A nanobody against phosphoribosylglycinamide formyltransferase-1

Our target is phosphoribosylglycinamide formyltransferase-1, or possibly one domain of it, with this sequence: MTNEQRAEALIQKYGFDFKKISKEEIRLLIKTEITHFQEGSSEYLRLLCGYLYCIGDISDVSLIERAKYDLNMDVGCMIDQEWIDSLKNGGIEDEYVRTRDEIIKSFIFYYKDFKAEDYEMYL

The site is mostly helical. It includes the target's Leu10, Leu28 and Leu29, the acidic Glu24 and Glu25, and the basic Arg6, Arg27, Lys31 and Arg66.

Our binder is a nanobody, which starts as: QVQLVESGGGVVQPGRSLRLSCAASGFSVSTLDMGWYRQAPGKQRELVASIDVDEGYTNYADSVKGRFTISRDNSKNTMYLQMNSLKPEDTAVYYCARIARLDPYSIELKYYWGQGTQVTVSS

Backbone model:
């Protein structure tokens, strides 16, 4: 499966009811990808980190930081620093960080219509 | 042949302690993320504690934070759950588990469960 196909499959499996998503499963998928990164787009790993953000456990900051900084520049650019900063500050708005609710709505808006087929002609 | 065998359950009074053990075979406890789950009568199985293979980071259910400690002893290939200040609400069958990803090119996960050990907290 391509990284976009894996991202679409994650969305179909987990959806957007974040309280029902197993953070242990998401953590395992991230750790596995950090050690065996599949070449291609960062969409799969970005989506996984976004799921941990939306679940909202501050203990996951370090794992999201590993994903953002330990692989390559494309992954680093795609994983939003705002997610890390928002987890650390308890989800409040500041000059550079939206509220937790705004960030979650943006995540859902981006991924609700995500299709792997939109990327296939350039792969 | 992955096997997980729990032990150390029993009947204790409130406020007392127990230590559960999970002896692993077919894999090293140092190489995969593991956890303790529990199931009370008529309830769904829930995560109690988990331990990260890489850094030993631990996670706990809110109901057990500050009372329970997960650990591992790699020389004995065994995971532990130290349960202090036990309450009647902790009464359940306790299971150790590992979550594995068998196919790095998909999102599929597999749970491996032990047989469970009964913990009963009553006056």
């Amino acid at each position: 499966m391509t990284n976009e196909q894996r991202a679409e499959a994650l969305i179909q499996k987990y959806g957007f009811d974040f309280k029902k998503i197993s953070k242990e499963e998401i953590r395992l998928l991230i750790k596995t990808e950090i050690t065996h990164f599949q070449e291609g787009s960062s969409e799969y790993l970005r989506l996984l980190c976004g799921y941990l953000y939306c679940i909202g456990d501050i203990s996951d900051v370090s794992l999201i930081e590993r994903a953002k900084y330990d692989l390559n520049m494309d992954v680093g650019c795609m994983i939003d620093q705002e997610w890390i900063d928002s987890l650390k500050n308890g989800g409040i708005e500041d000059e550079y960080v939206r509220t937790r609710d705004e960030i979650i709505k943006s995540f859902i808006f981006y991924y609700k219509d995500f299709k792997a087929e939109d990327y296939e002609m350039y792969l | 042949q992955v096997q997980l065998v729990e032990s150390g359950g029993g009947v204790v009074q409130p406020g007392r302690s127990l230590r559960l053990s999970c002896a692993a075979s077919g894999f090293s406890v140092s190489t995969l993320d593991m956890g303790w789950y529990r199931q009370a009568p008529g309830k769904q199985r829930e995560l109690v504690a988990s331990i990260d293979v890489d850094e030993g980071y631990t996670n706990y259910a809110d109901s057990v934070k500050g009372r329970f400690t997960i650990s591992r002893d790699n020389s004995k290939n065994t995971m532990y759950l130290q349960m202090n200040s036990l309450k009647p609400e902790d009464t359940a069958v306790y299971y150790c588990a590992r979550i594995a990803r068998l196919d790095p090119y998909s999102i599929e996960l597999k749970y491996y469960w032990g047989q469970g050990t009964q913990v009963t907290v009553s006056s």

Numbering runs sequentially along each chain rather than by an antibody scheme. All the structures and binding effects here are computed, and none is measured. Each round alters the baseline, meaning the best design so far, and is compared with it.

We begin in the binder's CDR3 loop, changing arginine 101 to proline. The arginine rests against the target's Thr32, near its Arg6. This binder is predicted to bind far more strongly than the start, and becomes the baseline. Proline sits against the target's Leu28 and Thr32, while the binder's Asp54 gains a salt bridge to Lys31 and its Ile99 reaches Glu25. The likely benefit is that a compact nonpolar ring replaces a positive charge that Arg6 repels.

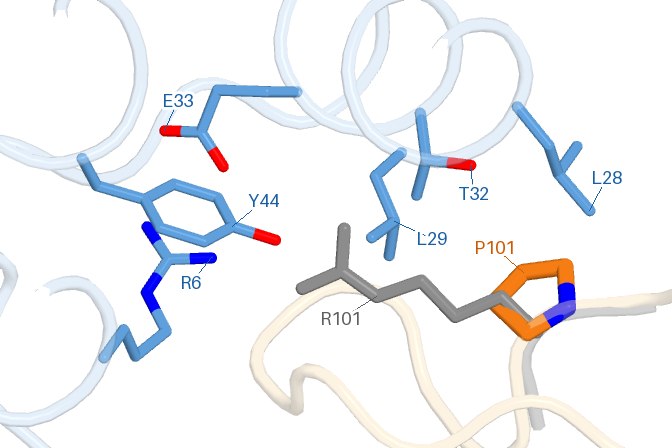
Arginine 101 to proline, with the old side chain gray, the new one orange, and target residues including Arg6, Leu28 and Thr32 blue. The close-ups each come from a single predicted structure, whose polar contacts are dashed; the description keeps to bonds found in a majority of the models.

Nearby, we change isoleucine 99 to histidine. The isoleucine lies against the target's Glu25 and Leu28. With this change, engagement will likely be severely impaired, so the baseline stands. The variant has no dependable modelled placement, leaving no contacts to read. Perhaps a flat, polar ring fits poorly where a branched hydrocarbon sits.

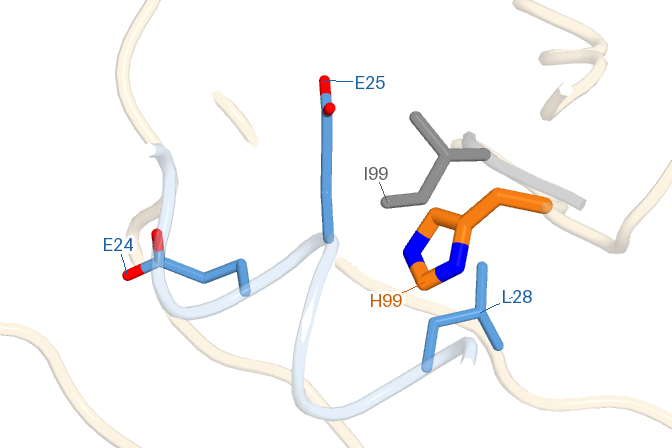
Isoleucine 99 to histidine, beside the target's Glu24, Glu25 and Leu28.

Now we pair aspartate 33 to asparagine, in CDR1, with glutamate 55 to arginine, in CDR2. The aspartate forms a salt bridge with the target's Lys31; the glutamate forms one with its Arg66 and hydrogen-bonds to its Ser62. Following these changes, the target is expected to be bound far worse, and we keep neither. Asparagine only grazes Leu28 and Lys31, and arginine hardly meets Arg66. Removing acids that face basic residues probably hurts, though this round cannot divide the blame.

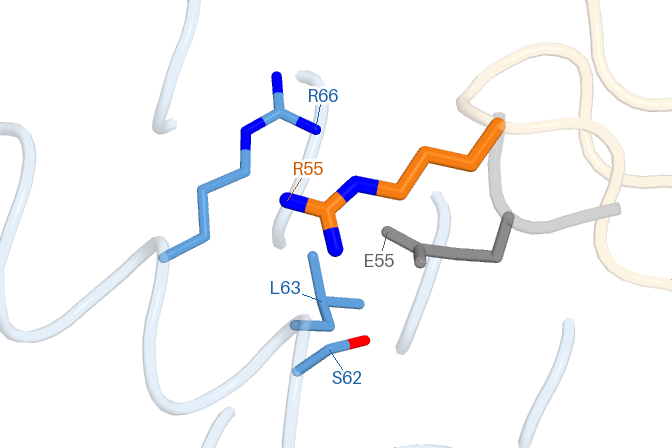
Glutamate 55 to arginine, with the target's Ser62, Leu63 and Arg66.

Next come valine 53 to serine, in CDR2, and alanine 100 to valine, in CDR3. The old valine has no lasting target contact, and the alanine just brushes the target's Leu28. The prediction: a better binder, and both changes join the baseline. Ser53 lightly touches the target's Lys31, and Val100 still only brushes Leu28. Among other shifts, the binder's Asp54 switches from Lys31 to Arg66, its Glu55 loses the bridge to Arg66, and its framework Leu47 meets Glu24. The loops may settle differently, but neither change can be credited alone.

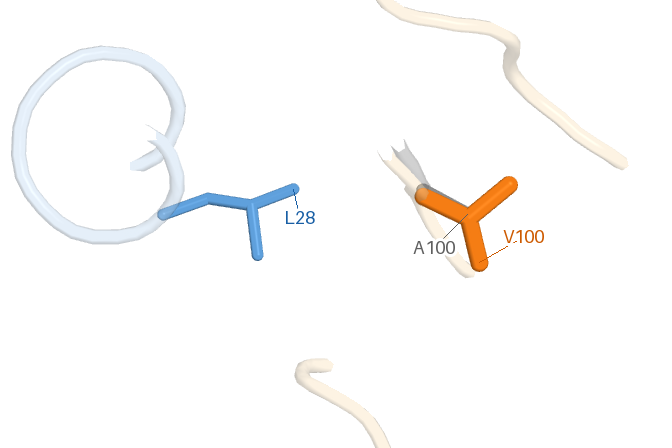
Alanine 100 to valine, near the target's Leu28.

Further along CDR3, we change tyrosine 111 to valine. The tyrosine lies against the target's Glu25 and hydrogen-bonds to it. This binder is computed to bind far more weakly than the baseline, and is set aside. No reliable bound arrangement emerges. Valine has neither tyrosine's reach nor its hydroxyl, which plausibly leaves Glu25 without its partner.

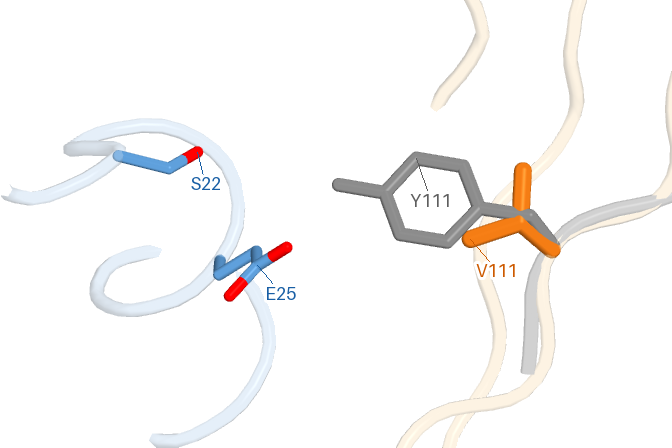
Tyrosine 111 to valine, with the target's Ser22 and Glu25.

In the same loop, consider serine 106 to tyrosine. The serine makes only glancing contact with the target's Leu29 and Tyr44. If the binder takes this on, its modelled engagement is impaired, so serine stays. The tyrosine meets the target's Met1, and the binder's backbone at 104 and 105 hydrogen-bonds to Arg6, but its Ile107 loses contact with that arginine. The bulky ring may shift the loop at a cost the added contacts do not repay.

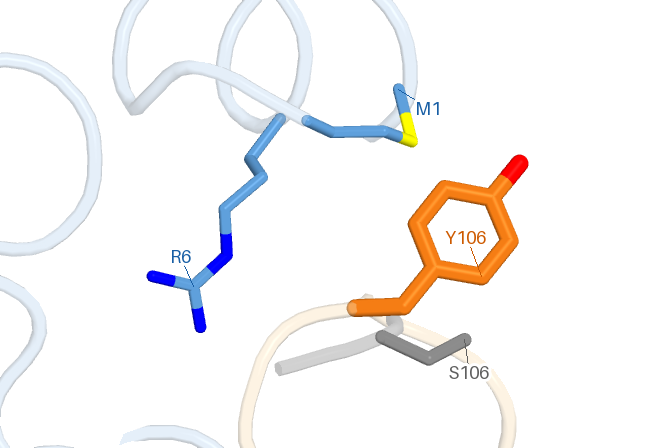
Serine 106 to tyrosine, with the target's Met1 and Arg6.

This round combines asparagine 59 to glutamine, in CDR2, with proline 104 to alanine, in CDR3. The asparagine hydrogen-bonds to the target's Lys23 and Glu24, and the proline leans on its His36. Afterwards, the target is predicted to be bound worse, and the pair is dropped. Glutamine keeps only the bond to Glu24, while alanine still meets His36. The lost bond to Lys23 could be responsible, as could a floppier loop without proline.

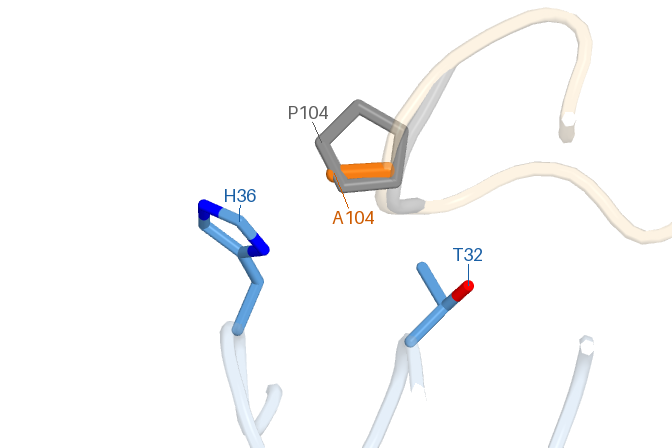
Proline 104 to alanine, beside the target's Thr32 and His36.

Now we change tyrosine 111 to glutamate, again replacing the ring that hydrogen-bonds to the target's Glu25. The computed result: a far worse binder, which we leave behind. Its position on the target is uncertain, but a charged glutamate cannot donate that hydrogen bond and would presumably repel Glu25.

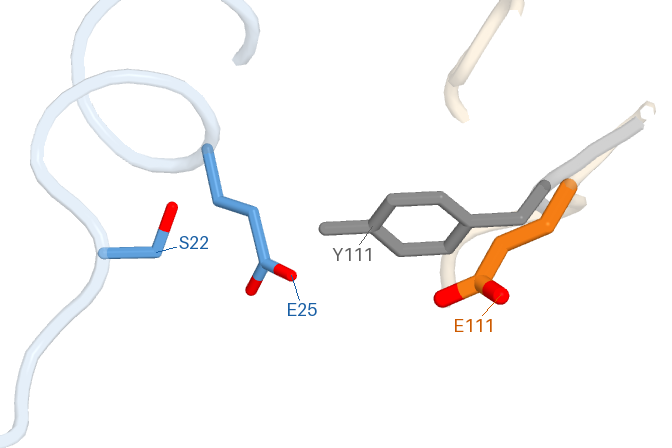
Tyrosine 111 to glutamate, with the target's Ser22 and Glu25.

Isoleucine 99 to histidine comes up again, on a baseline where the isoleucine touches the target's Glu24, Glu25 and Leu28. This binder is predicted to bind far more weakly, so isoleucine remains. Histidine retains only Leu28. The binder's Leu109 also comes away from Leu28, and its Tyr111 no longer rests on Glu25, although its Ile107 and Glu108 gain polar contacts with the target's Lys13. A poor fit at 99 seems to disturb the neighbours' packing too.

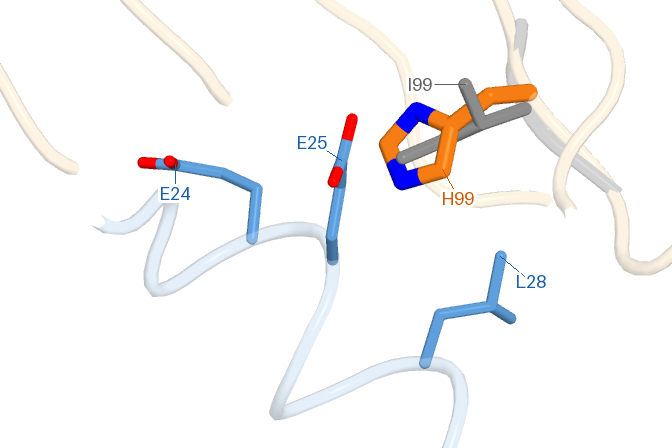
Isoleucine 99 to histidine, with the target's Glu24, Glu25 and Leu28.

Still in CDR3, we take tyrosine 105 to glycine with isoleucine 107 to phenylalanine. The tyrosine touches the target's Gln38, and the isoleucine nestles among its Arg6, Ala9, Leu10, Lys13 and Tyr44. With both changes, engagement is expected to be greatly impaired, and neither is kept. Glycine gives up Gln38 and merely skims Arg6; phenylalanine trades Arg6 for Leu29. A looser loop, a crowded pocket, or both could explain it.

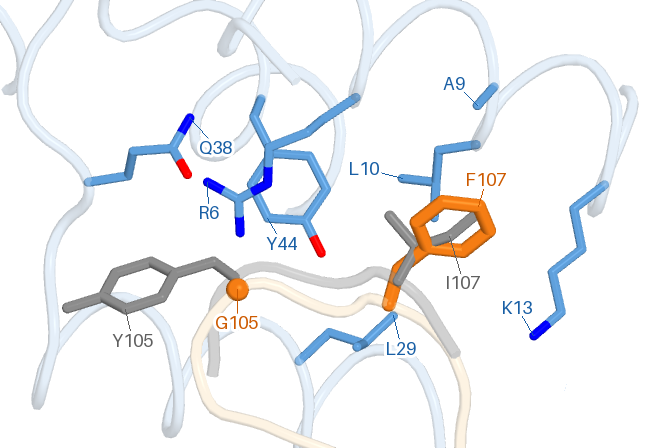
Isoleucine 107 to phenylalanine and tyrosine 105 to glycine, among target residues including Arg6, Leu10, Leu29, Gln38 and Tyr44.

Here is aspartate 33 to asparagine on its own, at the CDR1 position paired with the target's Lys31. Following this change, the target is bound worse in the prediction, and aspartate stays. Asparagine scarcely reaches Leu28 and Lys31, though the binder's Glu55 regains its bridge to Arg66. Because the amide is about the same size as the acid, the loss probably comes from the missing charge.

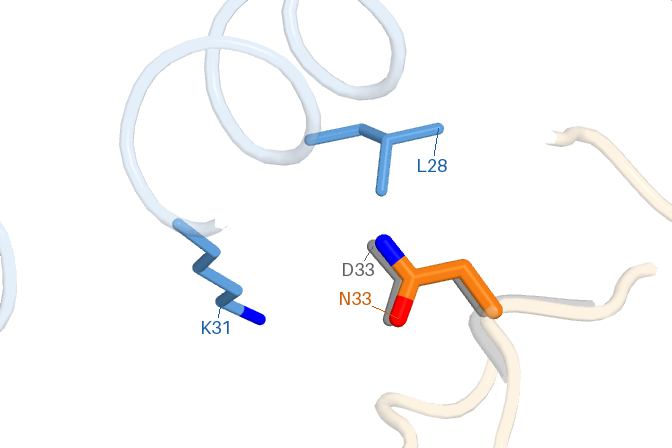
Aspartate 33 to asparagine, beside the target's Leu28 and Lys31.

Next door in CDR1, we change leucine 32 to serine. The leucine makes no consistent contact with the target. The modelled outcome: a better binder, and our new baseline. Serine makes no consistent contact either, but in CDR2, Ser53 gains a hydrogen bond to the target's Lys31, and Tyr57 settles against its Arg27 and Ser59. The effect looks indirect, with a smaller residue perhaps giving the neighbouring loop room to move.

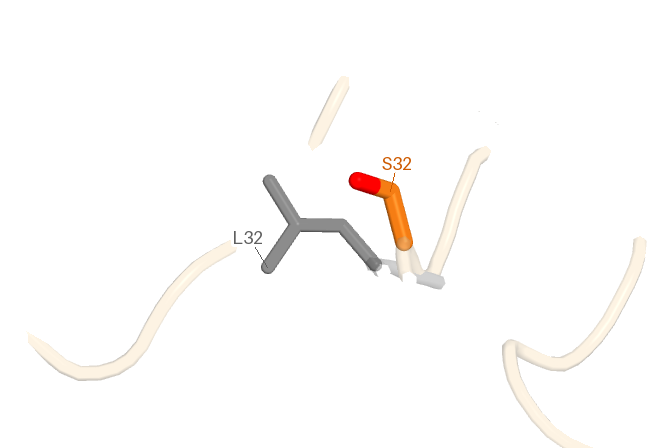
Leucine 32 to serine, with no target residue near enough to show.

Now take tyrosine 111 to phenylalanine. The tyrosine still rests on the target's Glu25 and hydrogen-bonds to it. This binder is expected to bind far more weakly than the baseline, so we retain tyrosine. Phenylalanine hardly touches Glu25. Only the hydroxyl has gone, which suggests that its hydrogen bond holds the ring in place, and agrees with the valine and glutamate results.

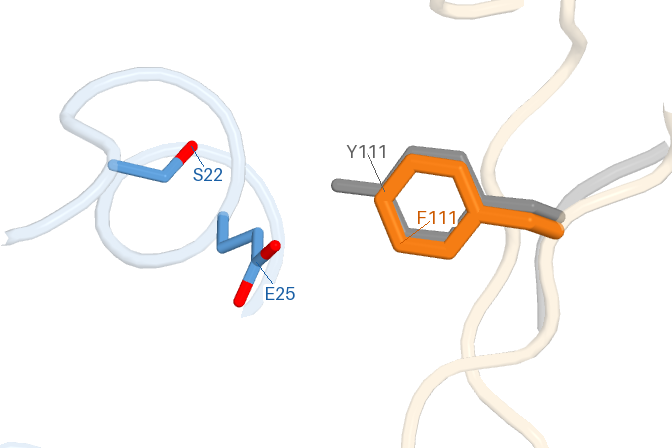
Tyrosine 111 to phenylalanine, with the target's Ser22 and Glu25.

We then combine tyrosine 57 to serine with proline 101 to tryptophan. The CDR2 tyrosine lies against the target's Arg27 and Ser59 and hydrogen-bonds to Ser59 and Asp60; the CDR3 proline touches its Leu28 and Thr32. If the binder takes on both, predicted engagement is badly impaired, and the baseline holds. The variant cannot be placed with confidence. Serine may be too short, or tryptophan too bulky, and we cannot separate the two.

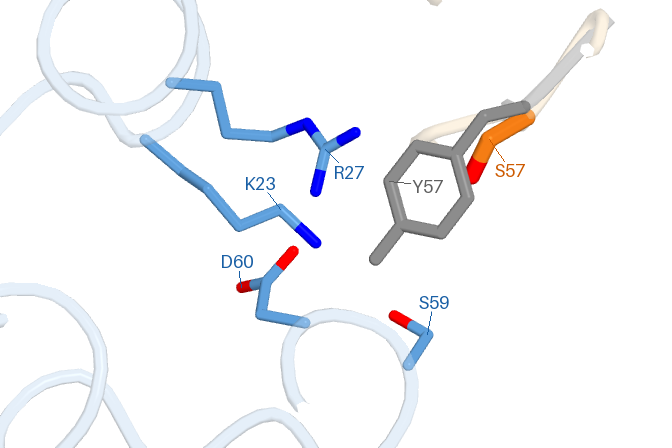
Tyrosine 57 to serine, laid onto the earlier design's pose, with the target's Lys23, Arg27, Ser59 and Asp60.

Also in CDR2, we change aspartate 52 to glutamate. The aspartate forms salt bridges with the target's Arg27 and Lys31. After this change, the target is computed to be bound worse, so aspartate remains. Glutamate keeps only Lys31, and the hydrogen bonds from the binder's Ser53 to Lys31 and its Tyr57 to Asp60 disappear. The charge is the same, so the extra length probably upsets this polar network.

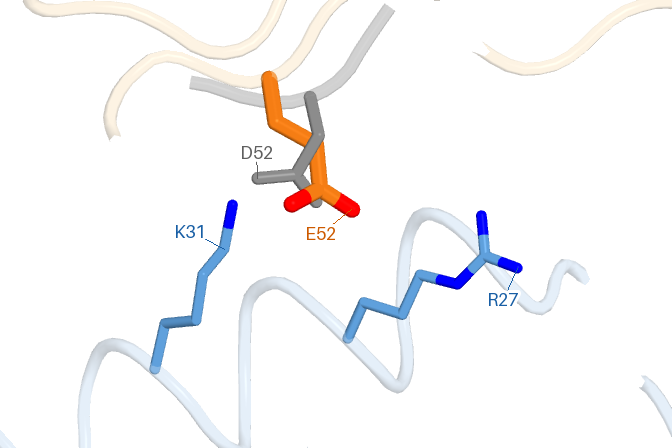
Aspartate 52 to glutamate, with the target's Arg27 and Lys31.

Along that loop, we change aspartate 54 to asparagine. This aspartate pairs with the target's Arg66. The prediction: a worse binder, which is not carried forward. Asparagine only brushes Lys31 and Arg66. The binder's Asp52 and Tyr57 also lose their hold on Arg27, and Tyr57 its bond to Asp60, so the salt bridge may help position the whole loop.

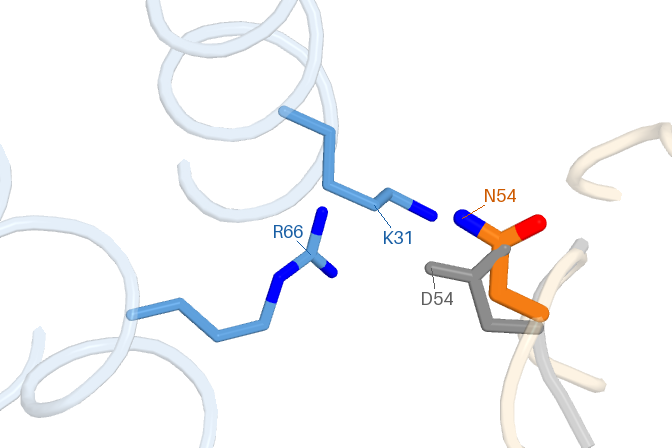
Aspartate 54 to asparagine, with the target's Lys31 and Arg66.

Back in CDR3, we change proline 104 to leucine, where the proline leans on the target's His36. This binder is predicted to bind about as strongly as the baseline, which stays in place. Leucine touches His36 too. Proline's ring therefore seems dispensable here, at least when another sizeable nonpolar side chain replaces it.

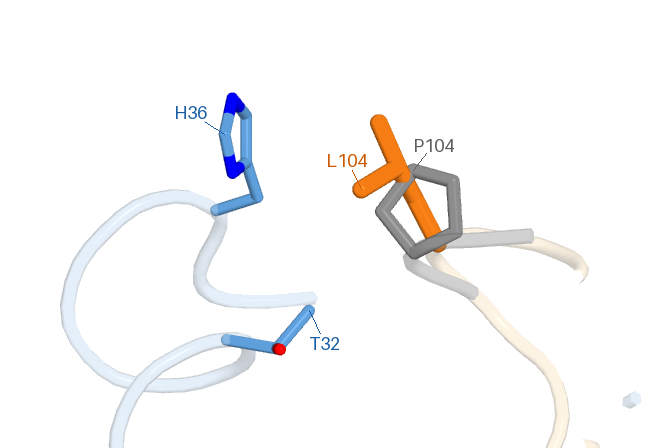
Proline 104 to leucine, beside the target's Thr32 and His36.

The best design of the series carries leucine 32 to serine, valine 53 to serine, alanine 100 to valine and arginine 101 to proline. It is predicted to bind far better than the start, and its interface is modelled with confidence. Its sequence is: QVQLVESGGGVVQPGRSLRLSCAASGFSVSTSDMGWYRQAPGKQRELVASIDSDEGYTNYADSVKGRFTISRDNSKNTMYLQMNSLKPEDTAVYYCARIVPLDPYSIELKYYWGQGTQVTVSS

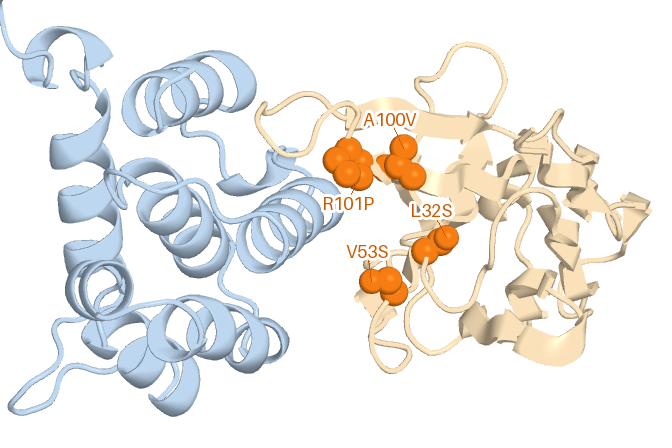
The whole final complex, with the target pale blue, the binder pale orange, and side chains that differ from the start as orange spheres.

So what does this target want? Facing its Arg27, Lys31 and Arg66, the predictions favor aspartates at binder positions 33, 52 and 54. Neutral amides at 33 and 54 fare worse, as does a longer acid at 52. The binder's Tyr57 and Asn59 add hydrogen bonds alongside, though neither is changed alone. Serine is favored over leucine at 32, and Ser53 and Val100 are favored as a pair.

Over the target's leucines, the predictions favor nonpolar side chains of modest size in CDR3: Ile99 and Pro101, accompanied in the best design by Ile107 and Leu109. Position 111 calls for tyrosine, with its hydroxyl reaching the target's Glu25, while 104 accepts proline or leucine. The predictions argue against histidine at 99, tyrosine at 106, and arginine at 101, next to the target's Arg6. Large aromatic rings at 101 and 107 also deserve caution, although that evidence comes only from paired changes.